Q: The target is dihydrodipicolinate reductase from Hyphomicrobium: MRGRVVKISALAAAGIAAASGSASAGQLGAAELKVLLAGKTISLSAPFGSLPIRYSPGGTMVAKSKAMGLFAGVSEDRGTWRIAGNRFCQRWTVWNGGKEQCFTVTRTGTTVRWVSNDGMTGTAYAMN

The starting design is a 74-residue minibinder: MLTVEFEVEDDGKSLKAKLTYASKGTLEEREKSAKELKKLYEKVEKIGFPKDIEKEIFKELRKVFDAIFFGFEN

Backbone model:
């Protein structure tokens, strides 16, 4: 004889979408994005640690993550990437529900700063 | 900031937890959120709920993980 209560609720604090950061000078264009990504490995600074992503010239990519294995059941994924004007877009097969994300990028030496279309920001570094 | 609350009770086992996390913040804010997510995951594992309940909890934790890592809200 047992009660079972499973109540999971989510609450979003309505943040003011402040006129966030204007585009910075030095944003990479399409040719510069190709140089940054095609045939290169980029080490993304992710919330659970570094995530090296290999971008093949033909528009595929691959990465491995123990954190993704833990939470998503898939520790290695593949995806596609493409250049769209002054942004690059990528899509994983399993991770992120297969949704595409697009980014603008600025670069200083090996340091890469990116901004997603929905305003998320972060860093990475160019390995090769 | 986003919040998810868990109030789960089954045959003497219980979890009452509140997780506040950043999905579109800085990497530092998201790293802090990731640490809290990991703590909650470990707590759920230790409690040892039945598999059907555990599956429901982990499904919600996966949504939080996606928000922290990929920055979208579900």
């Amino acid at each position: 004889m047992r009660g079972r209560v499973v109540k999971i609720s989510a609450l979003a604090a309505a943040g003011i979408a402040a006129a966030s950061g204007s585009a910075s000078a030095g944003q990479l264009g399409a040719a510069e994005l190709k140089v940054l990504l095609a045939g290169k490995t980029i080490s993304l600074s992710a919330p659970f640690g570094s995530l090296p992503i290999r971008y093949s010239p033909g528009g595929t990519m691959v990465a491995k993550s123990k954190a993704m294995g833990l939470f998503a059941g898939v520790s290695e994924d593949r995806g596609t990437w493409r250049i769209a004007g002054n942004r690059f877009c990528q899509r994983w097969t399993v991770w992120n529900g297969g949704k595409e994300q697009c980014f603008t990028v600025t670069r200083t030496g090996t340091t890469v700063r990116w901004v997603s279309n929905d305003g998320m920001t972060g860093t990475a570094y160019a390995m090769n | 900031m986003l919040t998810v609350e868990f109030e789960v009770e089954d045959d003497g086992k219980s979890l009452k937890a509140k997780l506040t996390y950043a999905s579109k913040g800085t990497l530092e804010e998201r790293e802090k959120s990731a640490k809290e997510l990991k703590k909650l995951y470990e707590k759920v594992e230790k409690i040892g709920f039945p598999k059907d309940i555990e599956k429901e909890i982990f499904k919600e934790l996966r949504k939080v993980f996606d928000a922290i890592f990929f920055g979208f809200e579900n």

How does it sit on the target?

A: The binder's first strand pairs with the target strand running from Val5 to Leu11 through backbone hydrogen bonds. Its two helices cover a largely hydrophobic surface that includes the target's Pro47, Phe48, Met68 and Phe71, and its tail reaches the target's Asn96 and Lys99. All structures and binding outcomes here are computed predictions, not measurements.

Q: What does D10L do in the binder's first strand?

A: Predicted binding stays about the same. Asp10 forms a salt bridge with the target's Arg4, whereas leucine has no charge and finds no lasting partner. A few other contacts along the strand and its flanking loops also go, apparently at little cost. The starting design remains the running best.

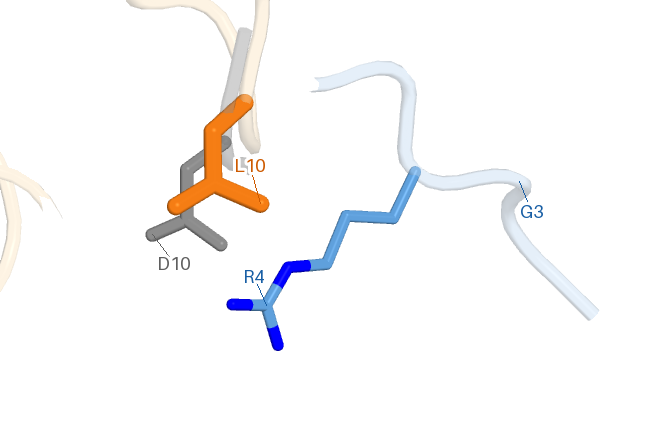
D10L beside the target's Gly3 and Arg4, with the old side chain gray, the new one orange and target residues blue. In every panel, a dashed line is a polar contact in that particular model; the text follows the consensus of the predictions, so the two can differ.

Q: And D11Q, in the adjoining loop?

A: It is predicted to be tolerated, without a gain, and is not kept. Glutamine rests against the target's Arg2 as aspartate does, so that contact seems not to need a negative charge.

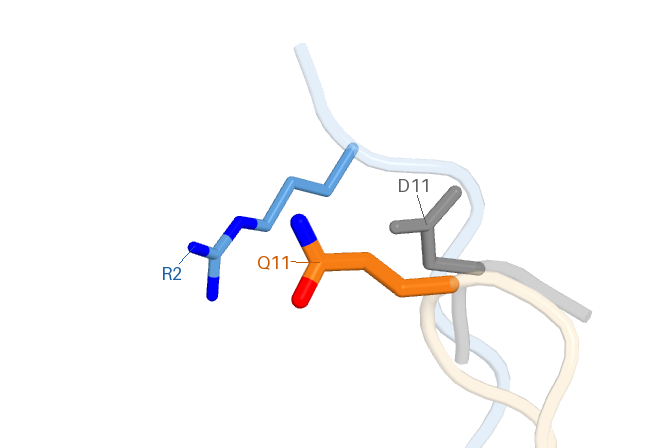
D11Q with the target's Arg2.

Q: What about V4T, back in the first strand?

A: The variant comes out level in the prediction and is set aside. Valine and the similarly shaped but polar threonine both only graze the target's Ile8, Ser9 and Ala10.

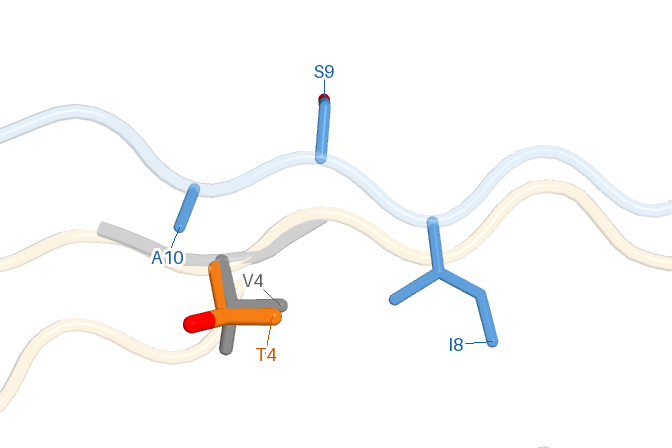
V4T near the target's Ile8, Ser9 and Ala10.

Q: How does V4K compare?

A: Again, no real difference in binding is expected. The longer lysine reaches far enough to lie against the target's Ile8, but this closer contact brings no evident benefit, and Val4 stays.

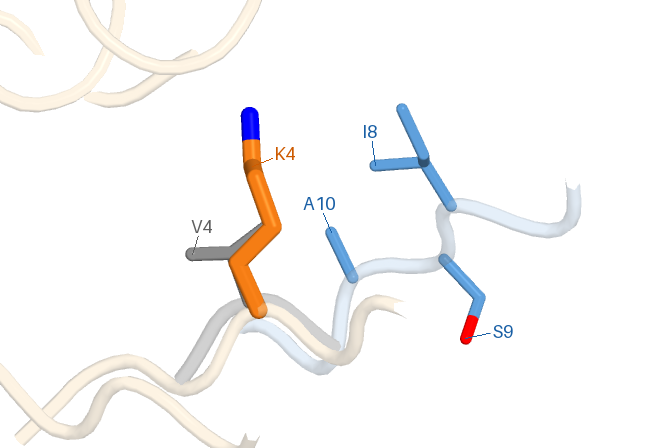
V4K alongside the target's Ile8, Ser9 and Ala10.

Q: What happens with D11E?

A: The prediction is essentially unchanged, as is the running best. Glutamate keeps the charge but loses the steady contact with the target's Arg2. Taken with D11Q, this suggests that the loop position contributes little.

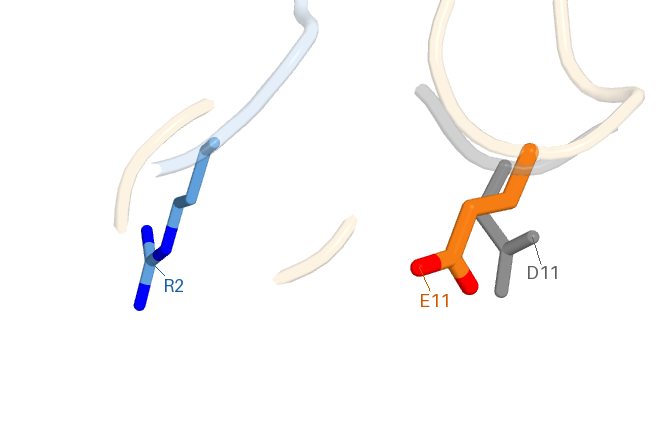
D11E and the target's Arg2.

Q: How about Y41R, in the first helix?

A: This variant is predicted to bind more tightly and becomes the running best. Tyr41 lies against the target's Leu70 and Phe71. Arginine keeps both contacts and adds a hydrogen bond to the backbone of Leu70. A long side chain tipped with hydrogen bond donors plausibly suits a spot where a backbone carbonyl is accessible beside hydrophobic groups. Elsewhere, the binder's Asp11 leaves the target's Arg2, and its Arg30 loses a hydrogen bond to the target's Thr121.

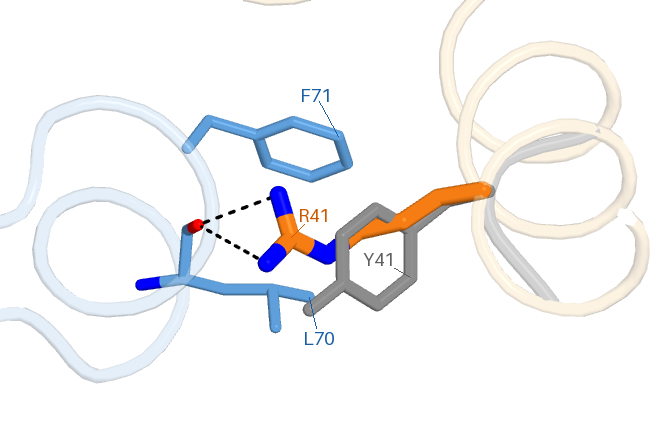
Y41R with the target's Leu70 and Phe71.

Q: With Arg41 in place, what does R62K do in the second helix?

A: It makes little predicted difference and is not adopted. In the running best, Arg62 touches the target's Ala72, and lysine, also long and positive, does the same.

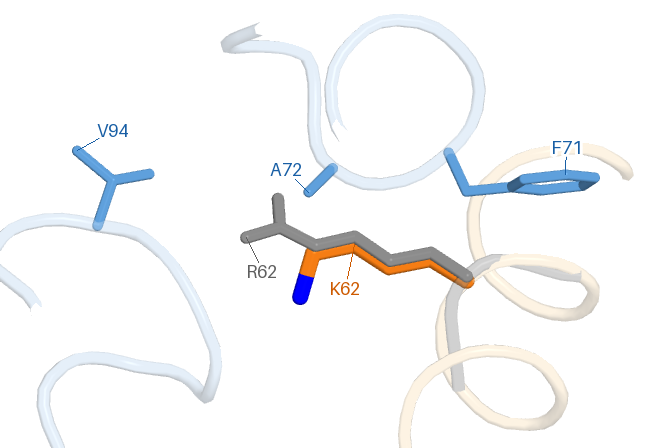
R62K near the target's Phe71, Ala72 and Val94.

Q: And F65Y, in the same helix?

A: It is predicted to be damaging, so Phe65 stays. Phenylalanine nestles among the target's Phe48, Ala67, Met68 and Phe71. The tyrosine variant cannot be placed reliably, leaving its contacts unknown. One likely problem is the cost of burying a hydroxyl group in such nonpolar surroundings.

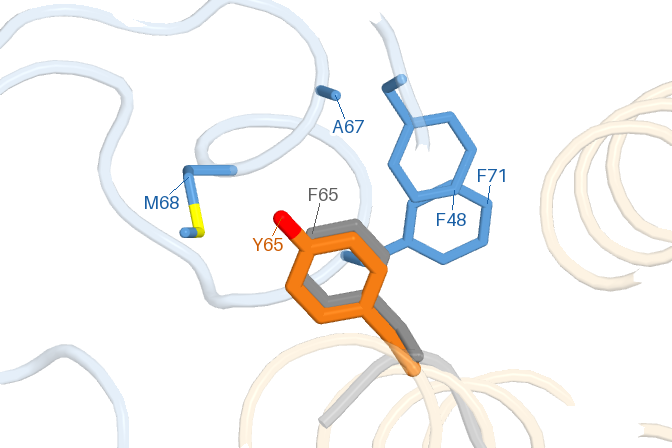
F65Y with the target's Phe48, Ala67, Met68 and Phe71.

Q: What comes of V8Y, in the first strand?

A: The variant is expected to be a weaker binder and is dropped. Tyrosine meets the target's Val6 as valine does, but the binder's Glu9 loses its backbone hydrogen bond to the target's Val5, and the binder's Phe6 and Ile53 lose hydrophobic contacts. The bulky ring may disturb the strand pairing by more than new polar contacts elsewhere can repay.

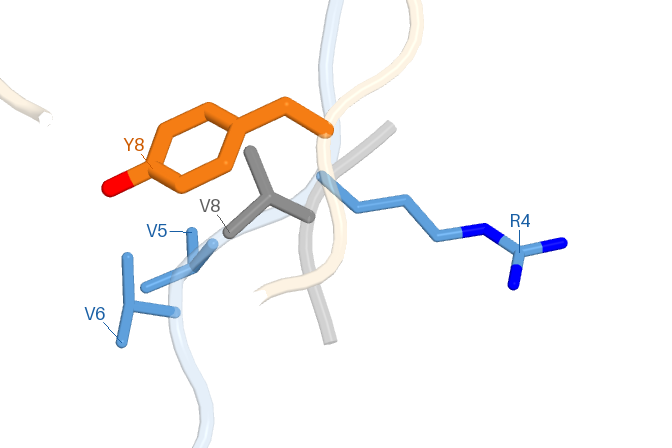
V8Y beside the target's Arg4, Val5 and Val6.

Q: How does L27F fare, in the first helix?

A: It comes out behind in the prediction, and Leu27 is retained. Leucine fits against the target's Ser45, Ala46 and Pro47, while phenylalanine misses Ser45. The binder's Glu31 and Phe69 also lose touch with that proline, though its Arg30 regains the bond to the target's Thr121. The larger ring perhaps props the helices away from this patch.

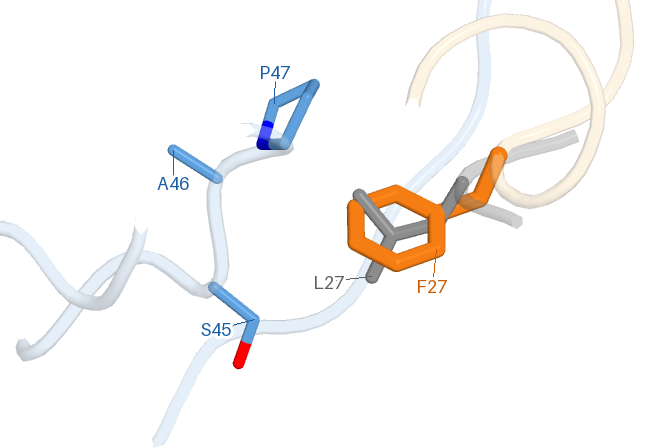
L27F with the target's Ser45, Ala46 and Pro47.

Q: What about F6I, in the first strand?

A: This variant is predicted to bind far more weakly and is rejected. Phe6 leans on the target's Ile8, and with isoleucine no dependable arrangement of the complex emerges. That contact alone hardly explains so large an effect. The ring may also support the binder's own fold.

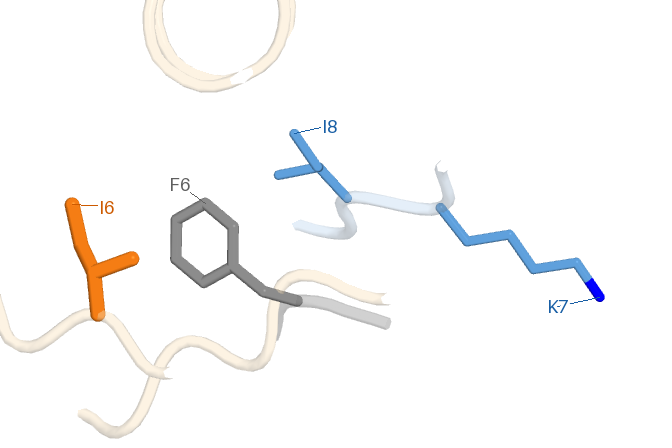
F6I laid onto the earlier design's pose, with the target's Lys7 and Ile8.

Q: And A34F, in the first helix?

A: It is predicted to stabilize the complex and joins Y41R in the running best. Alanine touches the target's Pro47 and Phe48, and phenylalanine extends to its Phe71 too, probably filling spare room between aromatic rings. The binder's Lys38 and Phe65 gain contacts with the target's Phe71 and Ala72, respectively, while some packing against its Leu70 and Ala67 is lost.

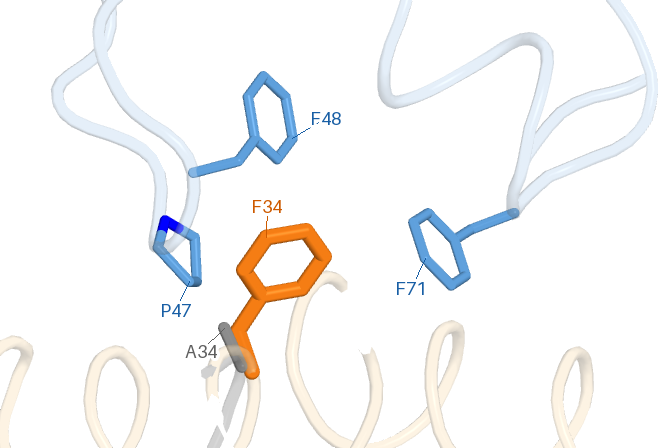
A34F among the target's Pro47, Phe48 and Phe71.

Q: What does I53L do in the second helix?

A: Binding is expected to be much the same, so Ile53 remains. Isoleucine contacts the target's Arg4 and Val6. Leucine reaches only Arg4, against which the binder's Asp10 now also settles. The exact branching seems unimportant here.

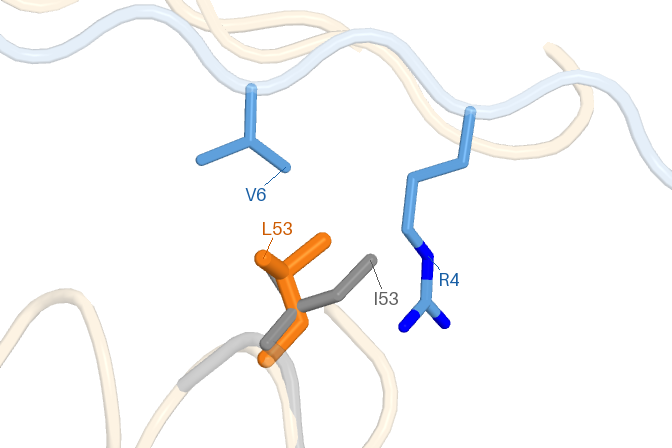
I53L with the target's Arg4 and Val6.

Q: What about E31K and R62K together, one in each helix?

A: The pair comes out ahead in the prediction, and both are carried forward. Lys31 rests on the target's Pro47 as glutamate does. Lys62 stays against the target's Ala72 but lacks the hydrogen bond that Arg62 now makes to its backbone. The binder's Arg41 regains packing with the target's Leu70, while its Arg30 leaves the target's Pro47. These contacts do not clearly explain the gain, and neither change can be credited alone.

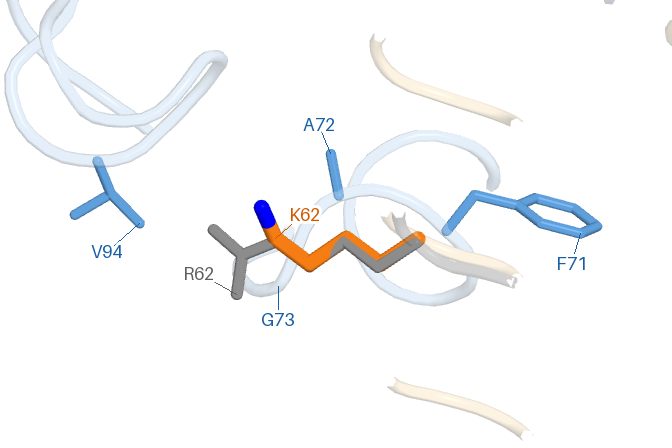
R62K near the target's Phe71, Ala72, Gly73 and Val94.

Q: How does F72N do, in the binder's tail?

A: It is predicted to be advantageous and enters the running best. Phenylalanine lies against the target's Asn96, Lys99 and Gln101, all polar. Asparagine instead forms hydrogen bonds with Asn96 and Lys99, so its small amide probably matches this surface better than a hydrophobic ring.

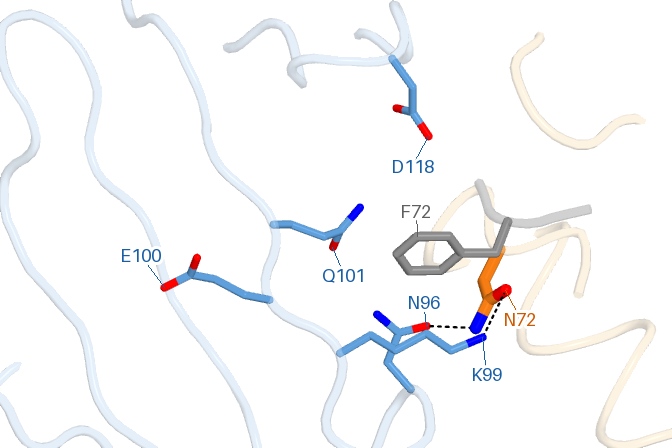
F72N with target residues including Asn96, Lys99 and Gln101.

Q: And T3V in the first strand, combined with E54Q in the second helix?

A: Together they are predicted to be neutral, and neither is kept. Val3 preserves the hydrogen bond between Thr3 and the target's Leu11, which involves only backbone atoms. Neither glutamate nor glutamine at binder position 54 engages the target consistently.

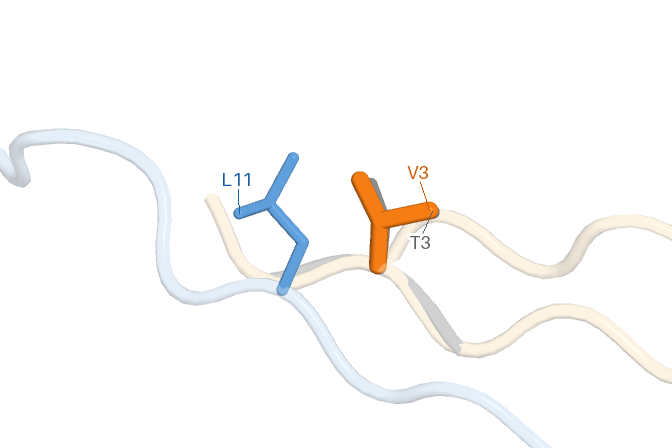
T3V beside the target's Leu11.

Q: What if K31E restores the original glutamate?

A: The prediction barely moves, and the running best keeps Lys31. Either side chain touches the target's Pro47, so charge seems to matter little here. That hints at a role for Lys62 in the earlier pair, but R62K alone is neutral before Phe34 is present, so the cause remains unsettled.

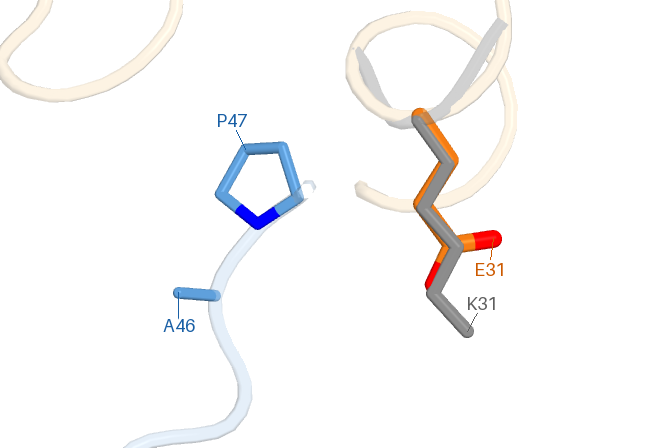
K31E with the target's Ala46 and Pro47.

Q: Which design is best overall?

A: The one carrying E31K, A34F, Y41R, R62K and F72N, which is predicted to bind far more tightly than the start and has a confidently modelled interface. Its sequence is: MLTVEFEVEDDGKSLKAKLTYASKGTLEERKKSFKELKKLREKVEKIGFPKDIEKEIFKELKKVFDAIFFGNEN

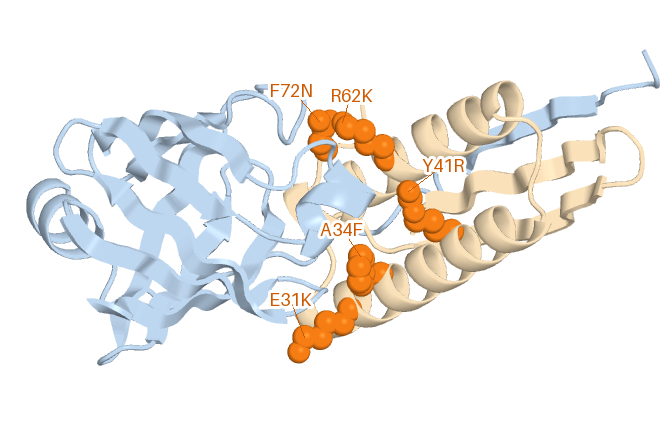
The final complex, with the target pale blue, the binder pale orange and side chains that differ from the start as orange spheres.

Q: What does this target want from a binder?

A: The predictions favor a strand paired to the target through the backbone of binder residues 3, 5, 7 and 9, with phenylalanine at 6 and a compact valine at 8. On the helices, they favor Leu27, Phe34 and Phe65 over the target's hydrophobic patch around Pro47, Phe48 and Phe71. The binder's Phe69 and Phe70 also make broad contact, though no variant tests them. At the margins, hydrogen bonding side chains are preferred: arginine at binder position 41 and asparagine at 72.

Binder positions 4, 10, 11, 31 and 53 appear permissive, and lysine suits 62 at least as well as arginine. The predictions argue against isoleucine at 6, bulky rings at 8 or 27, and an added hydroxyl at 65.